Scientist: The target is the bacterial small ribosomal subunit protein uS8: MDSISDLIVRIKNASDAEKDSVTISYSKIKAAVLDVLEKEGYVKSVTKRGKKIHKSIEIGLIYDQYGPRVKGVERVSKLSKRIYSGAADLKPVKHGHGMTILTTPKGVMTDREARKQKLGGELLFKIW

The starting binder is a nanobody: QLQLVESGGGLVQPGGSLRLSCEASGFTFSNYFDAWYRQAPGKQRELVAFITSSGGTNYADSVKGRFTISRDNAKNTVYLQMNSLRPEDTAIYYCAKIVFDDDYDRYDYWGKGTPVTVSS

Here is the predicted structure of the unmutated complex.
Amino acid sequence: MDSISDLIVRIKNASDAEKDSVTISYSKIKAAVLDVLEKEGYVKSVTKRGKKIHKSIEIGLIYDQYGPRVKGVERVSKLSKRIYSGAADLKPVKHGHGMTILTTPKGVMTDREARKQKLGGELLFKIW
Amino acid sequence: QLQLVESGGGLVQPGGSLRLSCEASGFTFSNYFDAWYRQAPGKQRELVAFITSSGGTNYADSVKGRFTISRDNAKNTVYLQMNSLRPEDTAIYYCAKIVFDDDYDRYDYWGKGTPVTVSS
């Protein structure tokens, strides 16, 4: 399982199990993705722990009276077939209630931000 | 290991054209962005255009319709065709490869730059 798939599956599974948090191994791409998810309100907190090869990330999960904030995740790019899109071809997720997370030459960002900056990139996953 | 060499820069009058080339050697990745950036004196480096490993292209608004990025995989060369040049296009132009490996670790590889001057 690639690192993006591992991240989003761990978040979804921990959310379904109503855990307070989930801890994963650190990577630069995971940290960058989580910063975006925290800013967009999908996770409550992102805490880096440890040093160098023992780094981990603790991810605080969000709930309300109707259940977890993270309702679903969908992997778009896979290592066997990476999916790229131009800014004009980005489509809303769940009628605008979700988002796509991309890598671009300017960093990791949401489909809304990529469209605003007119950047295409690799579609990592959808979340809602 | 990966080396990028730009060529094709120079002095040109407004309205003129230049074709920049970026030849890569030592490249072994299958998933990446080929990009052209530019940096004018006293300004931050800005993205001009990029082409994905699958061939999708993107352009900054300031150059859309005037510049065309392309790639010849047989020659490991990326091109930037610059038409209708303006004094505002004056900058050092850099080619880059932005690679996300199988662990999505990011590696940026840069050329040394080729100067372009557009002046009357």
């Amino acid at each position: 399982m690639d690192s993006i798939s591992d991240l989003i599956v761990r978040i979804k599974n921990a959310s379904d199990a109503e855990k307070d948090s989930v801890t994963i191994s650190y990577s630069k791409i995971k940290a960058a993705v989580l910063d975006v998810l925290e800013k967009e309100g999908y996770v409550k907190s992102v805490t880096k722990r440890g040093k160098k090869i023992h780094k981990s990330i603790e991810i605080g999960l969000i709930y309300d009276q109707y259940g977890p904030r993270v309702k679903g995740v969908e992997r778009v790019s896979k290592l066997s077939k990476r999916i790229y899109s131009g800014a004009a071809d980005l489509k809303p997720v769940k009628h605008g209630h979700g988002m796509t997370i991309l890598t671009t030459p300017k960093g990791v960002m949401t489909d809304r931000e990529a469209r605003k900056q007119k950047l295409g990139g690799e579609l990592l996953f959808k979340i809602w | 290991q990966l080396q990028l060499v730009e060529s094709g820069g120079g002095l040109v009058q407004p309205g003129g054209s230049l074709r920049l080339s970026c030849e890569a050697s030592g490249f072994t990745f299958s998933n990446y962005f080929d990009a052209w950036y530019r940096q004018a004196p006293g300004k931050q480096r800005e993205l001009v255009a990029f082409i994905t490993s699958s061939g999708g292209t993107n352009y900054a608004d300031s150059v859309k319709g005037r510049f065309t990025i392309s790639r010849d995989n047989a020659k490991n060369t990326v091109y930037l065709q610059m038409n209708s040049l303006r004094p505002e296009d004056t900058a050092i132009y850099y080619c880059a490869k932005i690679v996300f490996d199988d662990d999505y670790d990011r590696y940026d590889y840069w050329g040394k730059g080729t100067p372009v001057t557009v002046s009357s």

How does it sit on the target?

Colleague: The structures and binding effects are all computed estimates, untested by experiment. Numbering runs sequentially along each chain, with no antibody scheme.

The binder's F33 in CDR1, F50 in CDR2 and I98 in CDR3 gather around the target's loop residue P105, whose backbone accepts a hydrogen bond from binder R106. Also in CDR3, F100 rests on target T103, D102 forms a salt bridge with target R82, and Y104 lies against target I4, I29, R82, E122 and L124, hydrogen bonding to R75 and E122. From the framework, L47 meets target K106 and D61 pairs with target K118.

Scientist: Take that as the reference, until a better variant replaces it. Hypothetically, would R106F make binding worse or better?

Colleague: Far worse, by prediction. Phenylalanine cannot donate arginine's hydrogen bond to the backbone of target P105. That may be the cause, but the variant has no reliable modelled pose to inspect.

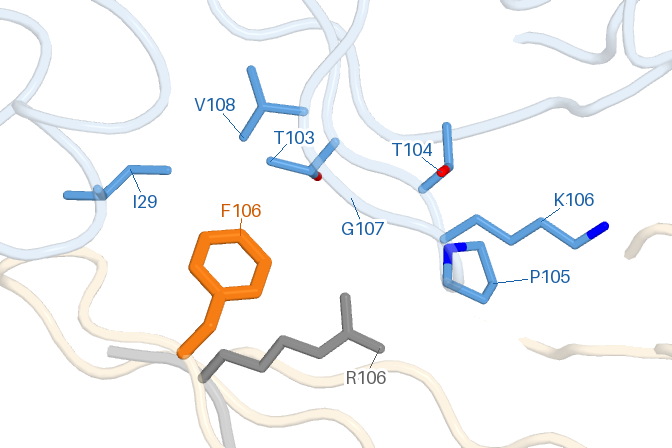
R106F near target P105 and K106, with the old side chain gray, the new one orange and target residues blue. Each close-up shows one of several predicted models, with close polar atoms joined by dashes; the description keeps to bonds found in a majority of the models.

Scientist: Would the F33M variant bind better or worse than the reference?

Colleague: Much worse, in the prediction. F33 lies against target Y84, T104, P105 and G121. Methionine leaves the binder's placement uncertain, and I suspect a flexible chain substitutes poorly for that flat ring.

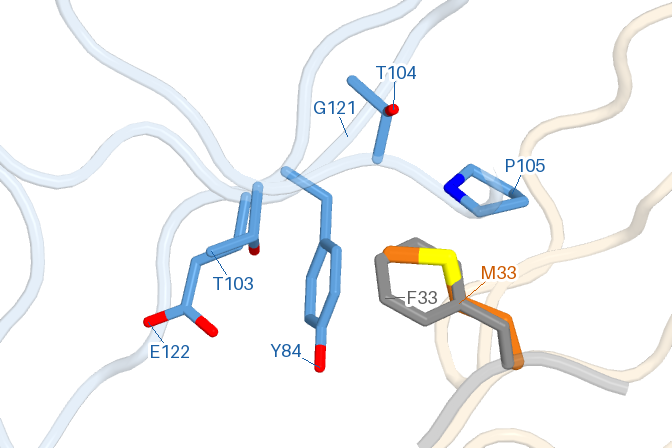
F33M beside target Y84, T104, P105 and G121.

Scientist: Is binding lost with R106Y?

Colleague: Yes, predicted binding declines sharply, and no dependable pose emerges. Tyrosine can donate a hydrogen bond, but its rigid ring may not present it to target P105 as arginine's long, charged side chain does.

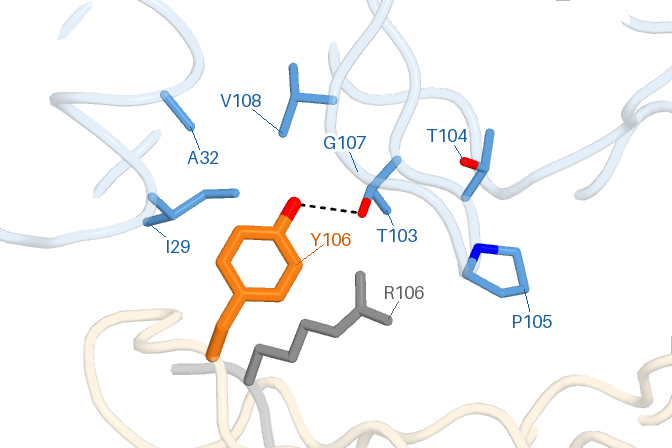
R106Y near target I29, T104 and P105.

Scientist: Would F50L make this a worse binder or a better one?

Colleague: Far worse, as modelled. F50 covers target P105 and G120, and with leucine the binder cannot be placed with confidence. The smaller side chain may fail to span those two loop residues.

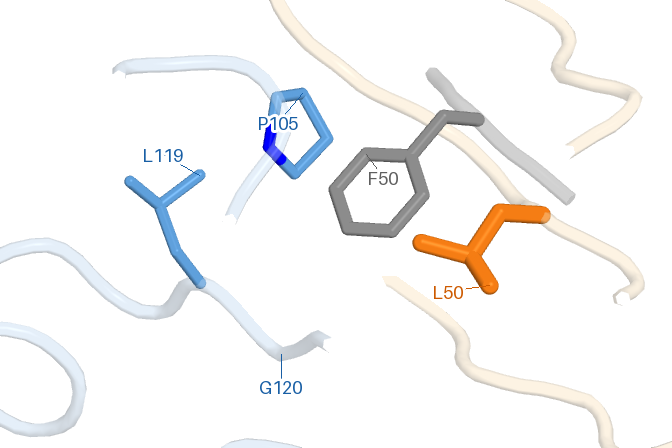
F50L beside target P105, L119 and G120.

Scientist: Would T52E bind better or worse than the reference?

Colleague: It is predicted to bind better, and becomes the reference. Threonine rests on target Y84, whereas glutamate only grazes Y84, S85, G86, G120 and G121. Meanwhile, binder F50 gains contact with target L119, and binder S53 with target Y84. The benefit may come through these neighbours, since glutamate's own contacts explain little.

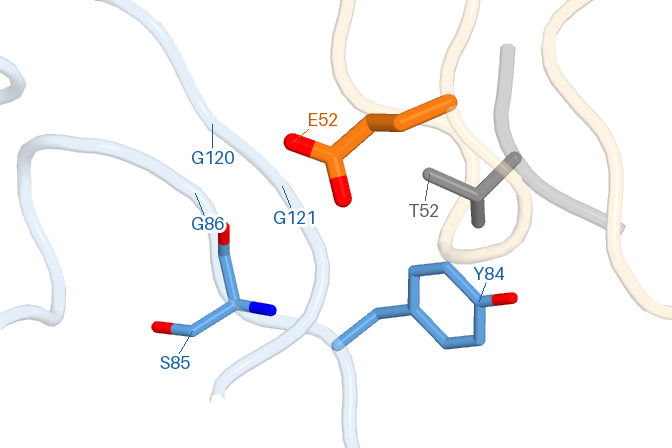
T52E near target Y84, S85, G86, G120 and G121.

Scientist: Is binding lost when F33L is added?

Colleague: Yes, computed binding falls steeply. In this reference, F33 touches target T104, P105 and G121, while leucine yields no trustworthy pose. As with methionine, being hydrophobic seems insufficient here.

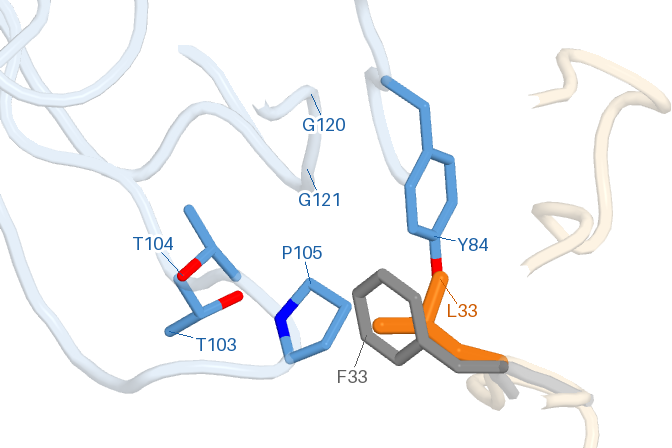
F33L beside target T104, P105 and G121.

Scientist: Hypothetically, would F33Y make binding worse or better?

Colleague: Better, by prediction, so it joins T52E in the reference. The ring still meets target P105 and G121, and also touches Y84. Tyrosine adds hydrogen bonds to the target's T103 side chain and the backbone of T103 and E122. The site appears to suit an aromatic ring, especially one whose hydroxyl can satisfy nearby polar groups.

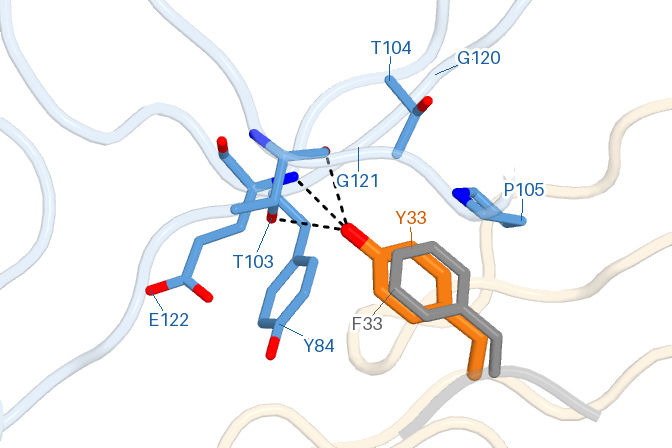
F33Y among target Y84, T103, P105, G121 and E122.

Scientist: Would the F100Y variant bind better or worse than that?

Colleague: Better again in the model, and the swap is carried forward. Both residues lie against target T103 and hydrogen bond to target R82 through their own backbone. These unchanged contacts don't explain the gain.

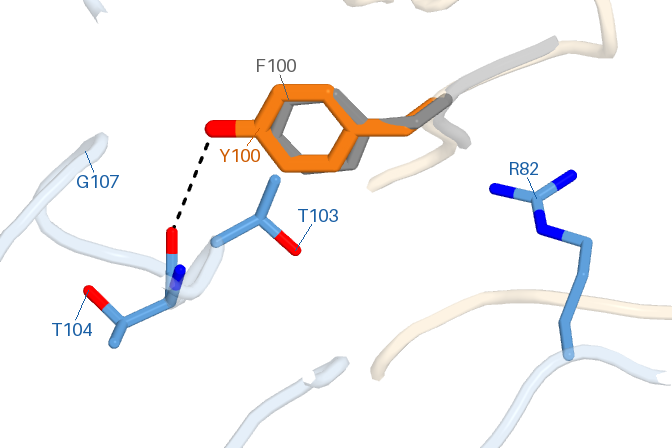
F100Y beside target R82 and T103.

Scientist: On this background, is binding lost with R106Y?

Colleague: Yes, the expected decline is again large. Arginine's bond to the target P105 backbone is given up, and the variant has no well-defined placement. The improvements elsewhere apparently cannot compensate.

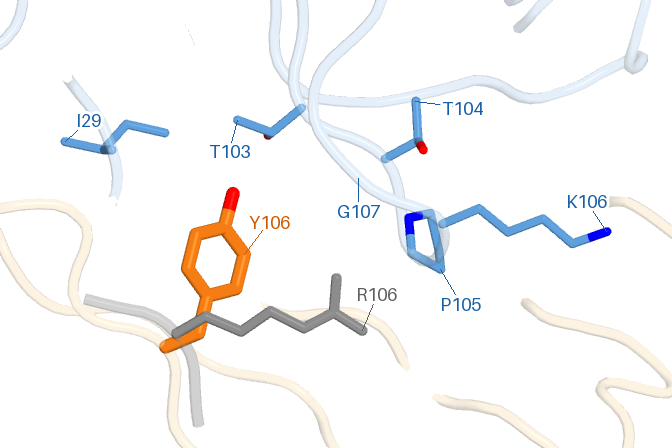
R106Y near target T103, P105 and K106.

Scientist: Would E52D make binding worse or better?

Colleague: Neither, as predicted, so E52 stays. In the current reference glutamate rests on target Y84, and aspartate does too. Both are acidic, and the difference in length seems to matter little.

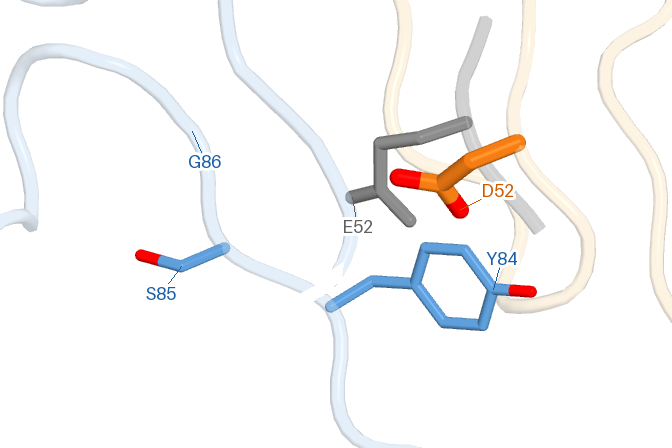
E52D beside target Y84, S85 and G86.

Scientist: Would N58L bind better or worse than the reference?

Colleague: It is computed to bind far worse. N58, in CDR2, hydrogen bonds to the backbone of target G120. Leucine leans on target K118 and L119 instead, but its side chain has no polar group. The new packing probably fails to repay the lost bond.

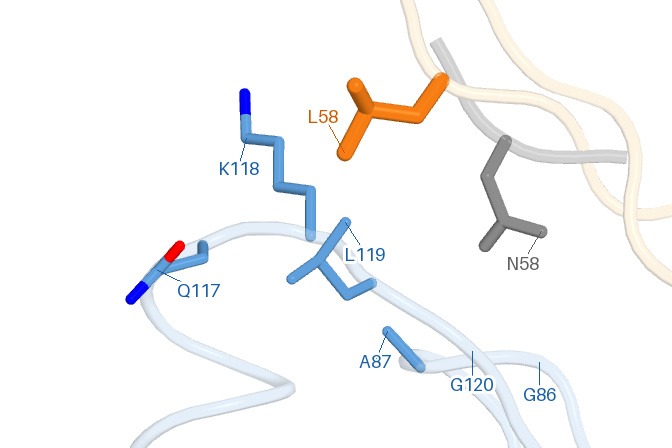
N58L near target K118, L119 and G120.

Scientist: Is binding lost with D102W?

Colleague: Yes, modelled binding drops a long way. Aspartate sits against target L79 and forms a salt bridge with R82, while tryptophan only brushes them. Binder D103 gains a hydrogen bond to target S3, but binder F50 loses contact with target G120. Removing R82's polar partner and adding bulk may both contribute.

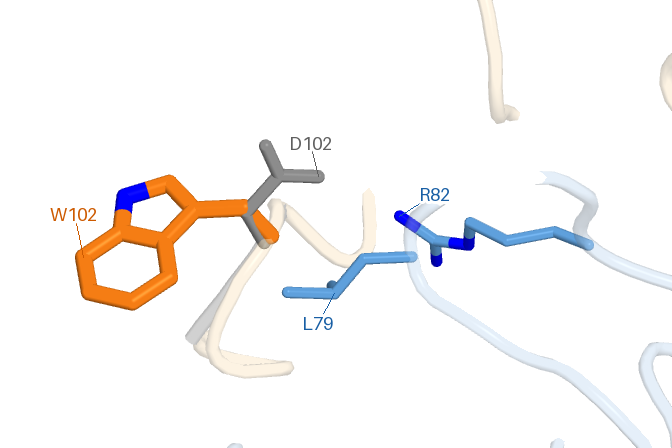
D102W beside target L79 and R82.

Scientist: And would D102N make it worse or better?

Colleague: Neither better nor worse in the prediction, and D102 remains. Asparagine keeps the contact with target L79 and replaces the salt bridge to R82 with a hydrogen bond. That suggests a compact polar partner is enough, even without a charge.

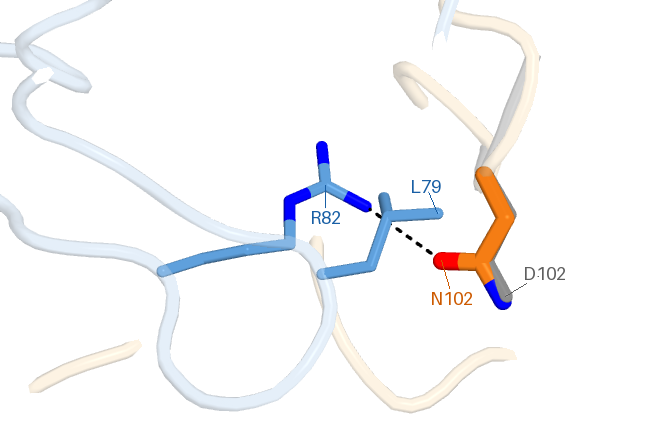
D102N beside target L79 and R82.

Scientist: Would the Y100Q variant bind better or worse than the reference?

Colleague: Much worse, by prediction, with no convincing pose. Glutamine has the same backbone to offer target R82, so I would suspect the loss of the ring against target T103. Phenylalanine and tyrosine both supply one.

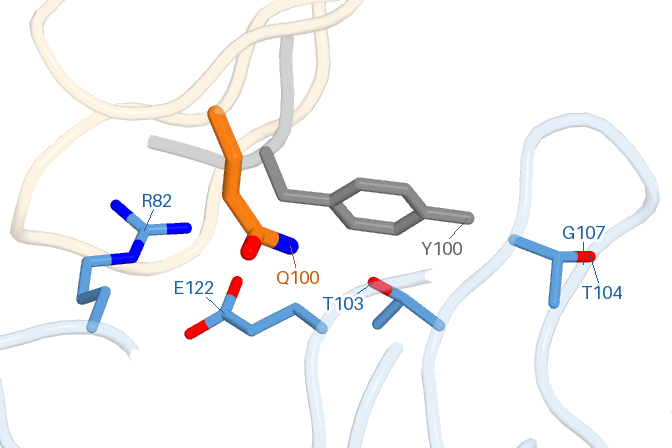
Y100Q laid onto the earlier design's pose, near target R82, T103 and E122.

Scientist: Is binding lost with I98L?

Colleague: Yes, predicted binding declines greatly. Both residues touch target P105, so the contacts don't account for it. Isoleucine branches closer to the backbone than leucine, which might matter for the fit or for the shape of CDR3.

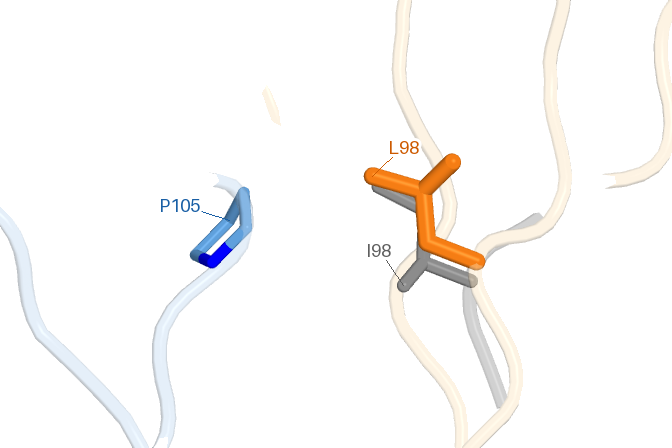
I98L beside target P105.

Scientist: Hypothetically, would N58H make binding worse or better?

Colleague: Neither; it is expected to bind about the same, so N58 stays. Histidine preserves the hydrogen bond to the target G120 backbone and also rests against that residue. Set beside leucine, this points to the bond as the useful feature.

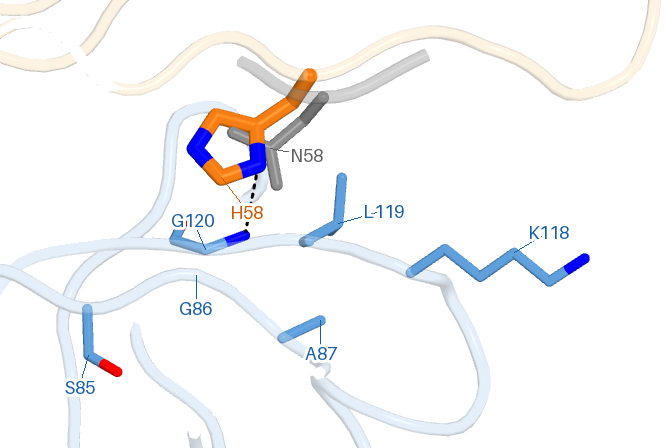
N58H near target K118, L119 and G120.

Scientist: Which design comes out best overall?

Colleague: F33Y/T52E/F100Y, which is predicted to bind far better than the start: QLQLVESGGGLVQPGGSLRLSCEASGFTFSNYYDAWYRQAPGKQRELVAFIESSGGTNYADSVKGRFTISRDNAKNTVYLQMNSLRPEDTAIYYCAKIVYDDDYDRYDYWGKGTPVTVSS

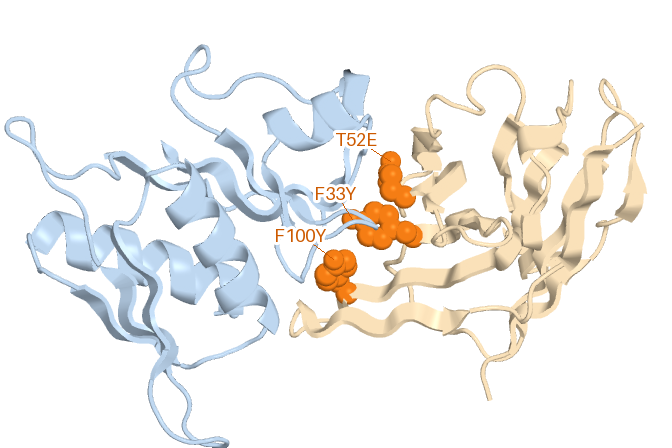
The final complex, with the target pale blue, the binder pale orange and the F33Y/T52E/F100Y side chains as orange spheres.

Scientist: So what does this target want from a binder?

Colleague: The predictions favor close packing around its P105 loop, together with hydrogen bonds to its backbone. On the binder, that means tyrosine at 33, phenylalanine at 50, isoleucine at 98 and arginine at 106. Position 100 does best with a ring against target T103, tyrosine ahead of phenylalanine.

There is more latitude at the binder's other polar positions: glutamate or aspartate at 52 beside target Y84, asparagine or histidine at 58 for the target G120 backbone, and aspartate or asparagine at 102 for target R82. Binder Y104 makes broad contact and D61 forms a salt bridge, but no variant tests either.

The predictions argue against trading the rings at 33, 50 or 100 for the non-aromatic side chains tried, putting an aromatic at 106, or replacing the polar partners with leucine at 58 or tryptophan at 102. Even a swap as mild as I98L is disfavored, so side-chain shape deserves as much attention as chemical class.